A tryptophan on a β-strand was the landmark of this site, on a bacterial ubiquitin-like domain-containing protein. The binder was an antibody Fv, with its heavy chain (HC) and light chain (LC) each numbered sequentially. All structures and binding effects were computational predictions, with no experimental measurements behind them.

Target sequence: MTAVDARLPVRVMVTDVWDQVFLTVAPTTTIAELKRHALSEASKRRSVPVADYVVKFKGGQVLDESTTLAALGAVANSPFIVLPARRQPVR

Starting design: VH: QVQLQQSGPELEKPGASVKISCKASGYTFTDSDMNWVKQSHGKSLEWIGLIIPDFDLTSYNQKFRGKATLTVDKSSSTAYMDLLSLTSEDSAVYFCARDENIGRGIDYWGSGTPVTVSS VL: DIELTQSPAIMSASPGEKVTMTCSASSSVYNMHWYQQKSGTSPKRWIYDTSKLDSGVPGRFSGSGSGNSYSLTISSVEAEDDATYYCQQVTSTPFTFGSGTKVEIK

The two are predicted to dock like this:
Amino acid sequence: MTAVDARLPVRVMVTDVWDQVFLTVAPTTTIAELKRHALSEASKRRSVPVADYVVKFKGGQVLDESTTLAALGAVANSPFIVLPARRQPVR
Amino acid sequence: QVQLQQSGPELEKPGASVKISCKASGYTFTDSDMNWVKQSHGKSLEWIGLIIPDFDLTSYNQKFRGKATLTVDKSSSTAYMDLLSLTSEDSAVYFCARDENIGRGIDYWGSGTPVTVSS
Amino acid sequence: DIELTQSPAIMSASPGEKVTMTCSASSSVYNMHWYQQKSGTSPKRWIYDTSKLDSGVPGRFSGSGSGNSYSLTISSVEAEDDATYYCQQVTSTPFTFGSGTKVEIK
């Protein structure tokens, strides 16, 4: 296991600003960590309400955000989307 | 096989509205993002906007805010674009265009819907 | 808006010639996508992520570039390459296209 060889450049579209954030991260980075970094970079804020956002990869939402980039099969320049969680109707 | 079947040609008068449909098949509709593109005179391509169907989330080119409205009907796997207050400058071919995931690039284009606005 | 300038607007080539077209961005972008469109048809994705050929694209095509400057090269043109080629950036909305390079095969 060599963390150095596994550094991945990835692109994250943050829909709050509709702009891509470029991050270089370890493949062991979780989706939760990726989301936090992308939101922080896009908003220029240290504290962001990350629980209000979800991540899409390869067309689907990543439901288990403890999953790593490696486990998802991310490669160099893999695109991700960070977007607000779907609004739920109040019942 | 992925297919994007668009509604047929439209001939309209200035001031009218039109609703263009784009029926998707061959993939799970909510797993991809739908773009709309205007092509004038068979040359210039203008990005109108996109919709993320499972989140009903849209992004519009500023030039088309107030002109175009993007919606989806997930139950029929159909994307729609409404064009309002038509003028001769809206005469073009309009494409729906799938991007598997924003940033991957449009991998499938619809057949195109010609819209002609006459006086 | 990120403006994409394609050059040349029109070029002619004979079969077997090498051709190169460029796409310049007004702001740095992370990559470039390219589409081929033949008269009367819808565009097709041709090159994505700057240098990756889409399925079925002949190996004579290549893409390169970074930052503000990108190119598409055909190492040895063939008659079927007669088309218009468009670049597109998807770094920031609006996801603008270049104005196209029309390749005419003599």

That tryptophan, target W18, lay against HC L50, L57, S59 and I102 and LC T93. Target M13, I81 and L83 extended the nonpolar surface, while target R11 and K56 formed salt bridges with binder aspartates. Each mutant was built on, and compared with, the working design, initially this starting Fv.

## Mutant 1

HC S59P in CDR-H2, with HC N101H and G103S in CDR-H3, greatly reduced predicted binding. S59 had touched target W18, and N101 had hydrogen-bonded to the target P79 backbone. Adding proline and removing glycine both restrict a backbone, but no reliable complex emerged to show what mattered.

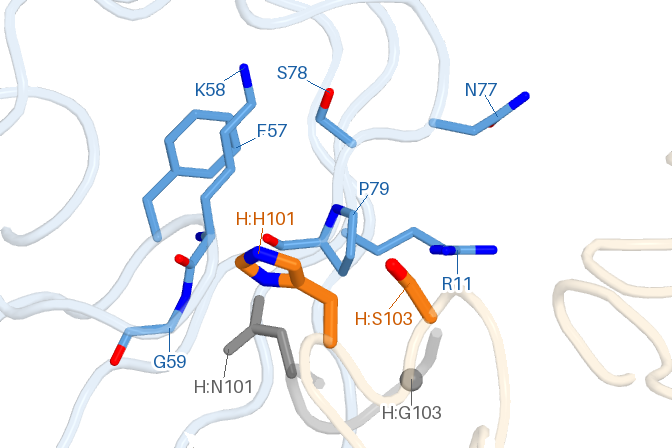
HC N101H and G103S overlaid on the earlier pose near target R11 and P79, with old side chains gray, new ones orange and target residues blue. The close-ups each come from a single predicted structure, whose polar contacts are dashed; the discussion ignores those that don't recur across predictions.

## Mutant 2

With HC I102F, LC Y30F (CDR-L1) and LC T91N (CDR-L3), the modelled interaction got stronger. F102 kept the nonpolar contacts with target M13, W18 and I81. F30 added target R11 and V21 to its neighbors Q20 and F22, and N91's amide hydrogen-bonded to target D19. Any could have helped, and all entered the working design.

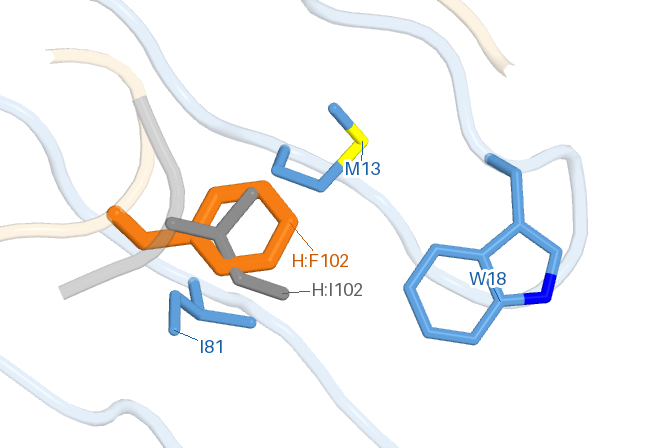
HC I102F with target M13, W18 and I81.

## Mutant 3

HC G103S plus LC N91Y was computed to be strongly unfavorable. S103 kept a backbone hydrogen bond to target R11. Y91 rested against target Q20 and F22 but lost the D19 bond, while HC R104 lost contact with target P79. The larger side chains may have disturbed the loops' fit.

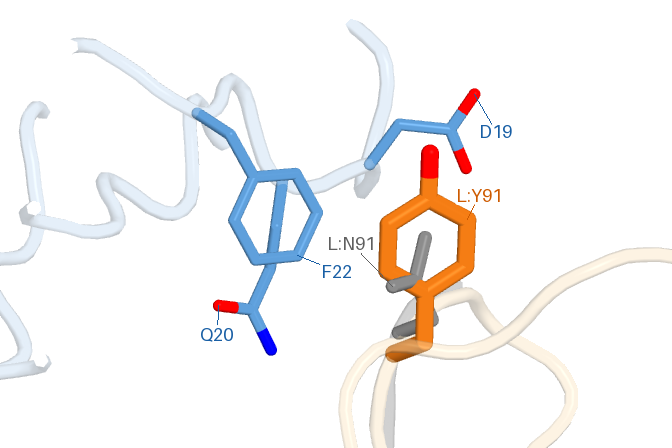
LC N91Y with target D19, Q20 and F22.

## Mutant 4

LC F30S, V90T and N91S weakened the modelled interaction. Small, polar S30 reached only target F22, and S91 lacked the bond to target D19. Positions 90 and 91 kept their backbone bonds to target Q20, so the cost may have lain in side-chain contacts.

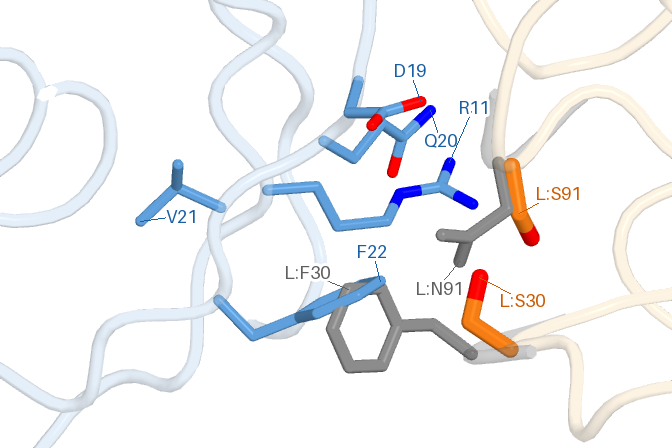
LC F30S and N91S with target R11, D19, Q20, V21 and F22.

## Mutant 5

Predicted binding improved with HC D31Y (CDR-H1) and LC F30M, and both were carried forward. Y31 extended the contact from target G59 to G60, plausibly because glycines leave room for a ring, and HC T30 gained a backbone bond to target K56. M30 touched only target F22, so the phenylalanine's wider reach was apparently dispensable.

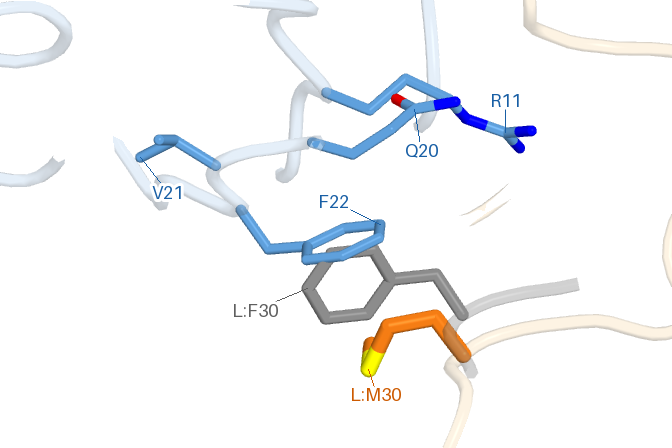
LC F30M with target R11, Q20, V21 and F22.

## Mutant 6

HC F102H with LC D49S (CDR-L2) sharply reduced predicted binding. The complex could not be modelled with confidence. Histidine brought polarity to a position facing target M13, W18 and I81, and serine removed the charge that had paired with target R11. Either could have been costly.

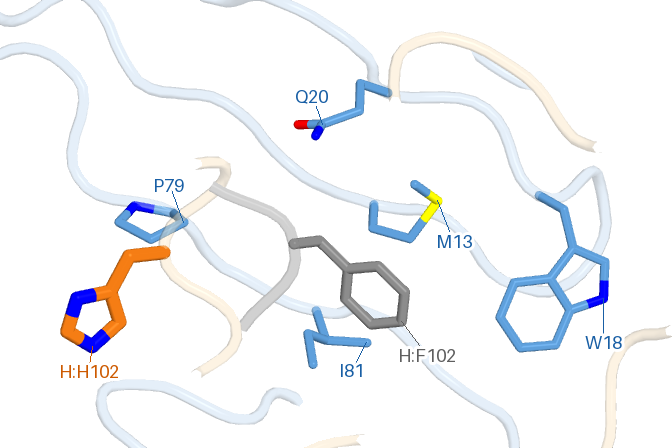
HC F102H overlaid on the earlier pose near target M13, W18 and I81.

## Mutant 7

HC F102L and R104V were computed to be favorable and joined the working design. L102 retained target M13 and I81 while letting go of W18, and HC G103's backbone bond moved from target R11 to Q20. R104 had held no lasting contact, whereas V104 met target P79. Valine suits that nonpolar ring, and removing a positive charge near R11 may also have helped.

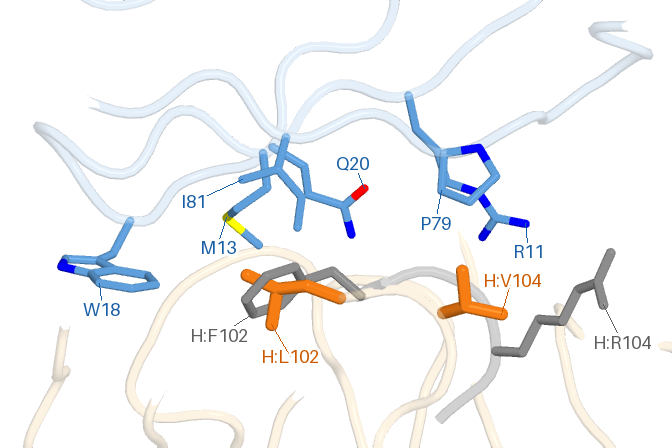
HC F102L and R104V with target R11, M13, W18, Q20, P79 and I81.

## Mutant 8

The modelled interaction got weaker with LC D49S and N91Q. Q91 gained hydrogen bonds to target D19 and the Q20 backbone but left F22. S49 only grazed target R11, suggesting that the new bonds did not repay the lost salt bridge.

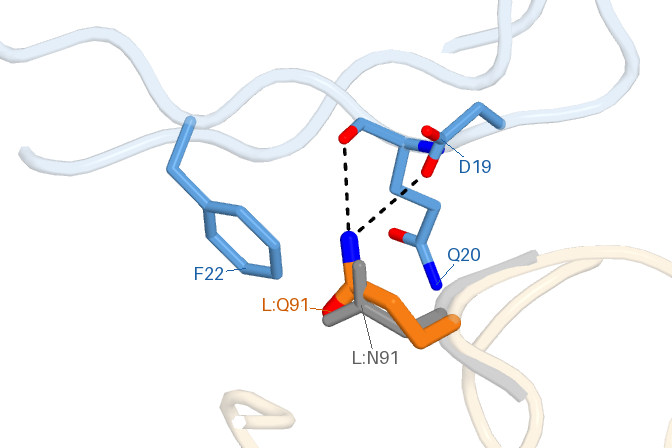
LC N91Q with target D19, Q20 and F22.

## Mutant 9

A large drop in predicted binding followed HC N101Y with LC S92Y and T93L. The original residues had met target P79, D19 and W18, respectively. All the replacements were bulkier, so crowding was plausible, but no dependable pose was available to confirm it.

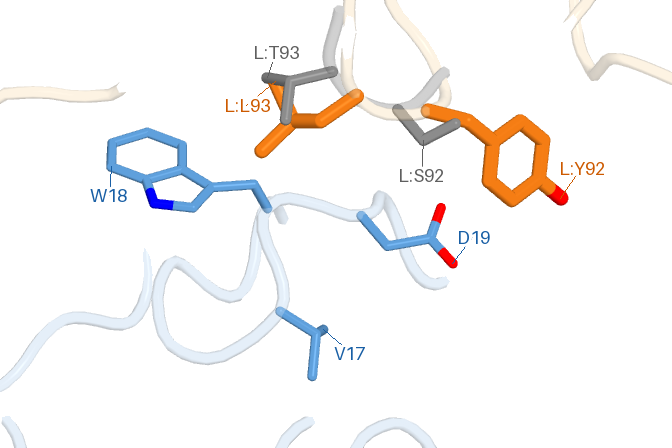
LC S92Y and T93L overlaid on the earlier pose near target V17, W18 and D19.

## Mutant 10

HC I52L (CDR-H2) and G103R made the modelled interaction much weaker, leaving the binder's placement uncertain. I52 had fitted against target W18 and L83, where even an isomer changes the shape. Arginine put bulk and charge where glycine's backbone had bonded to target Q20, perhaps the harsher change.

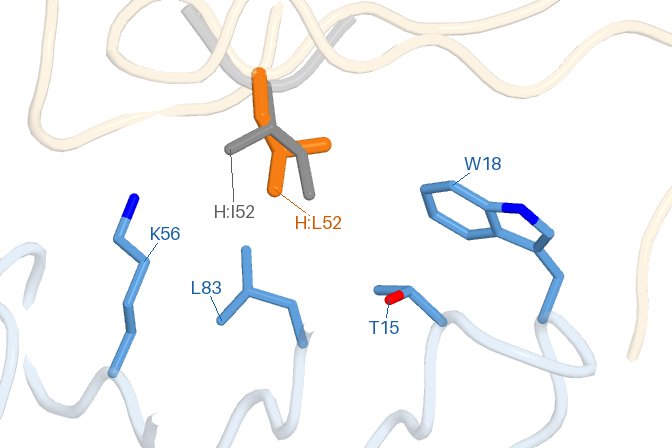
HC I52L overlaid on the earlier pose near target T15, W18, K56 and L83.

## Mutant 11

LC S92M and F95W, both in CDR-L3, were computed to be highly unfavorable. M92 only brushed target W18 and D19, and LC N91 lost target F22. W95 still met target M13, as phenylalanine had. These modest contact changes did not explain so large an effect.

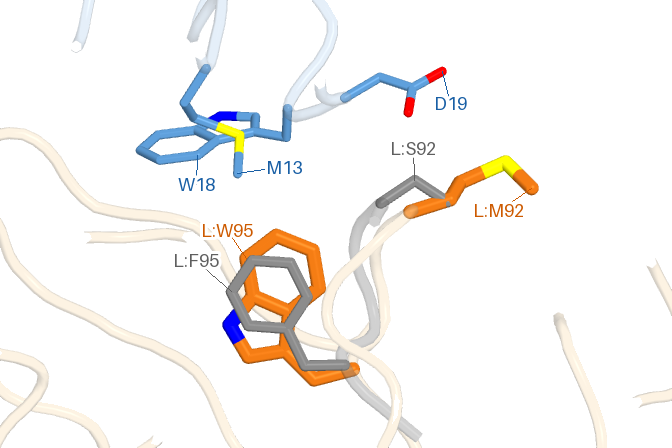
LC S92M and F95W with target M13, W18 and D19.

## Mutant 12

Predicted binding fell steeply with HC F55K (CDR-H2) and LC N91T, and no trustworthy pose remained. F55 had lain against target V54, K56, L83 and R86, so lysine replaced a nonpolar ring with a likely repulsive charge. T91 restored the starting residue, giving up the asparagine that touched target F22.

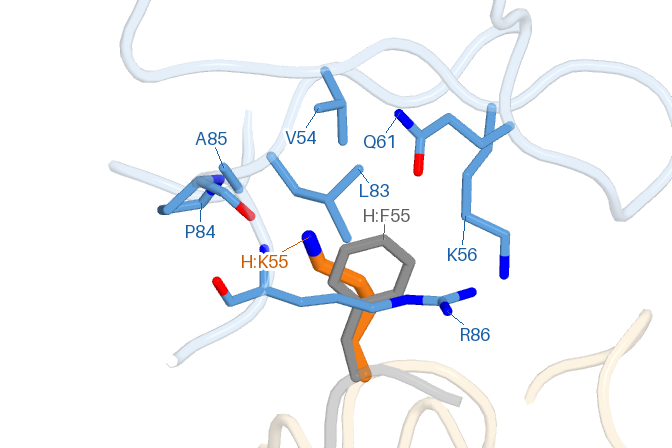
HC F55K overlaid on the earlier pose near target V54, K56, L83 and R86.

## Mutant 13

HC D54G (CDR-H2) with L102F greatly weakened the modelled interaction. G54 bonded through its backbone to target R86 but lost the salt bridge to K56. F102 regained target W18, while HC N101 lost target P79 and HC G103 lost Q20. Since phenylalanine had served in earlier working designs, the missing charge was the likelier cause.

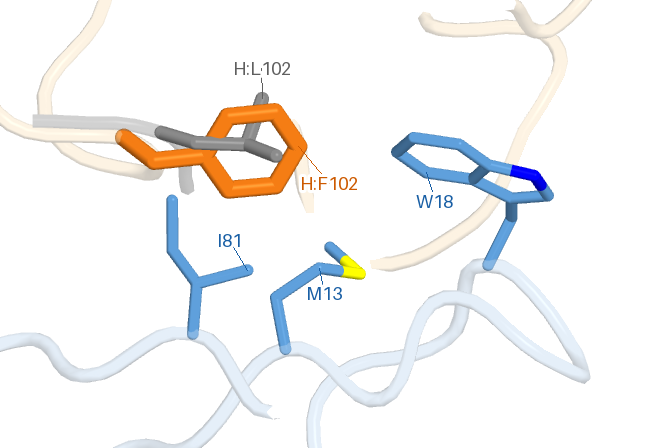
HC L102F with target M13, W18 and I81.

## Mutant 14

Under HC F55N and L102D, predicted binding was much reduced, with no reliable arrangement of the complex. Both replacements put polar groups at nonpolar contacts: target V54 and L83 for the first, M13 and I81 for the second. Burying such groups without partners is generally costly.

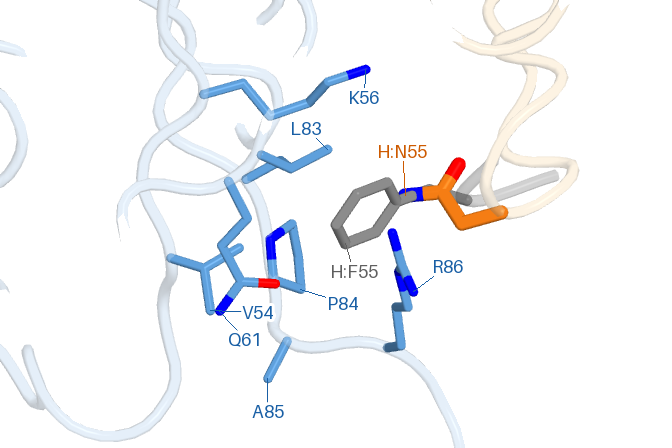
HC F55N overlaid on the earlier pose near target V54, K56, L83 and R86.

## Mutant 15

HC G103S with LC N91S was computed to be very unfavorable, and the pose was unresolved. Both original residues had made backbone bonds to target Q20. Every mutant replacing G103 fared far worse, suggesting a need for glycine's small size or flexibility, although that position was never changed alone.

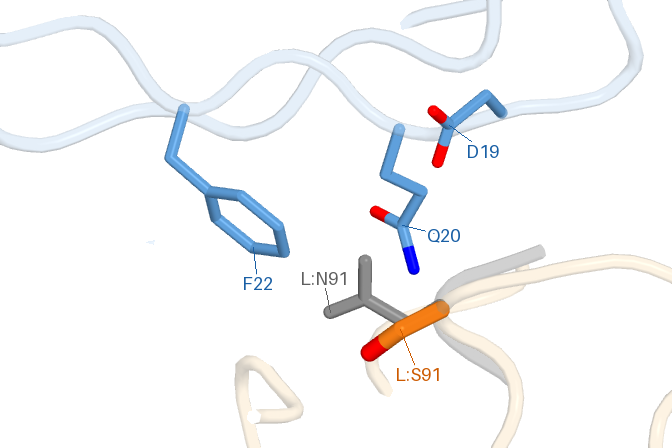
LC N91S overlaid on the earlier pose near target D19, Q20 and F22.

## What the predictions favored

Mutant 7 was the best design overall, with a confidently modelled interface and predicted binding far above that of the start. It carried HC D31Y, I102L and R104V, and LC Y30M and T91N.

Final design: VH: QVQLQQSGPELEKPGASVKISCKASGYTFTYSDMNWVKQSHGKSLEWIGLIIPDFDLTSYNQKFRGKATLTVDKSSSTAYMDLLSLTSEDSAVYFCARDENLGVGIDYWGSGTPVTVSS VL: DIELTQSPAIMSASPGEKVTMTCSASSSVMNMHWYQQKSGTSPKRWIYDTSKLDSGVPGRFSGSGSGNSYSLTISSVEAEDDATYYCQQVNSTPFTFGSGTKVEIK

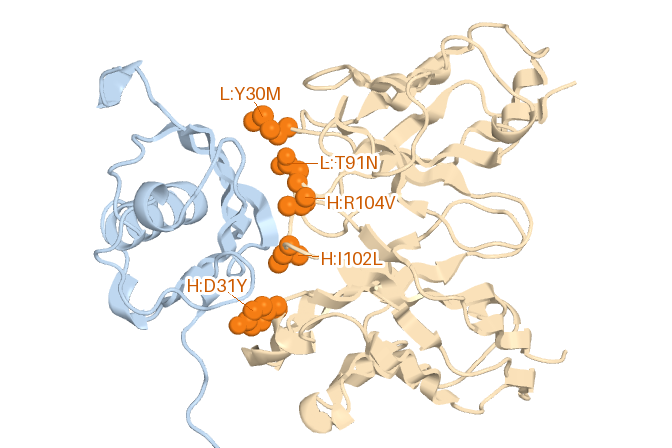
The final complex, with the target pale blue, the binder pale orange and side chains differing from the start as orange spheres.

Because replacements always came in groups, the preferences at single positions were inferences. The predictions favored a nonpolar center: HC L50, I52 and L57 around target W18, HC F55 against target V54 and L83, and leucine or phenylalanine at HC 102 against target M13 and I81. At the edges, they favored tyrosine at HC 31 by target G59, valine at HC 104 by target P79, and a hydrophobic residue at LC 30 by target F22.

They also favored acidic partners for target K56 and R11, supplied by HC D54 and LC D49. Backbone hydrogen bonds from LC V90, N91 and T93 and HC G103 held the target strand at W18 and Q20, with asparagine preferred at LC 91. The changes to avoid were polar or charged side chains at HC 55 and 102, loss of either aspartate, any side chain at HC 103, and extra bulk in CDR-L3.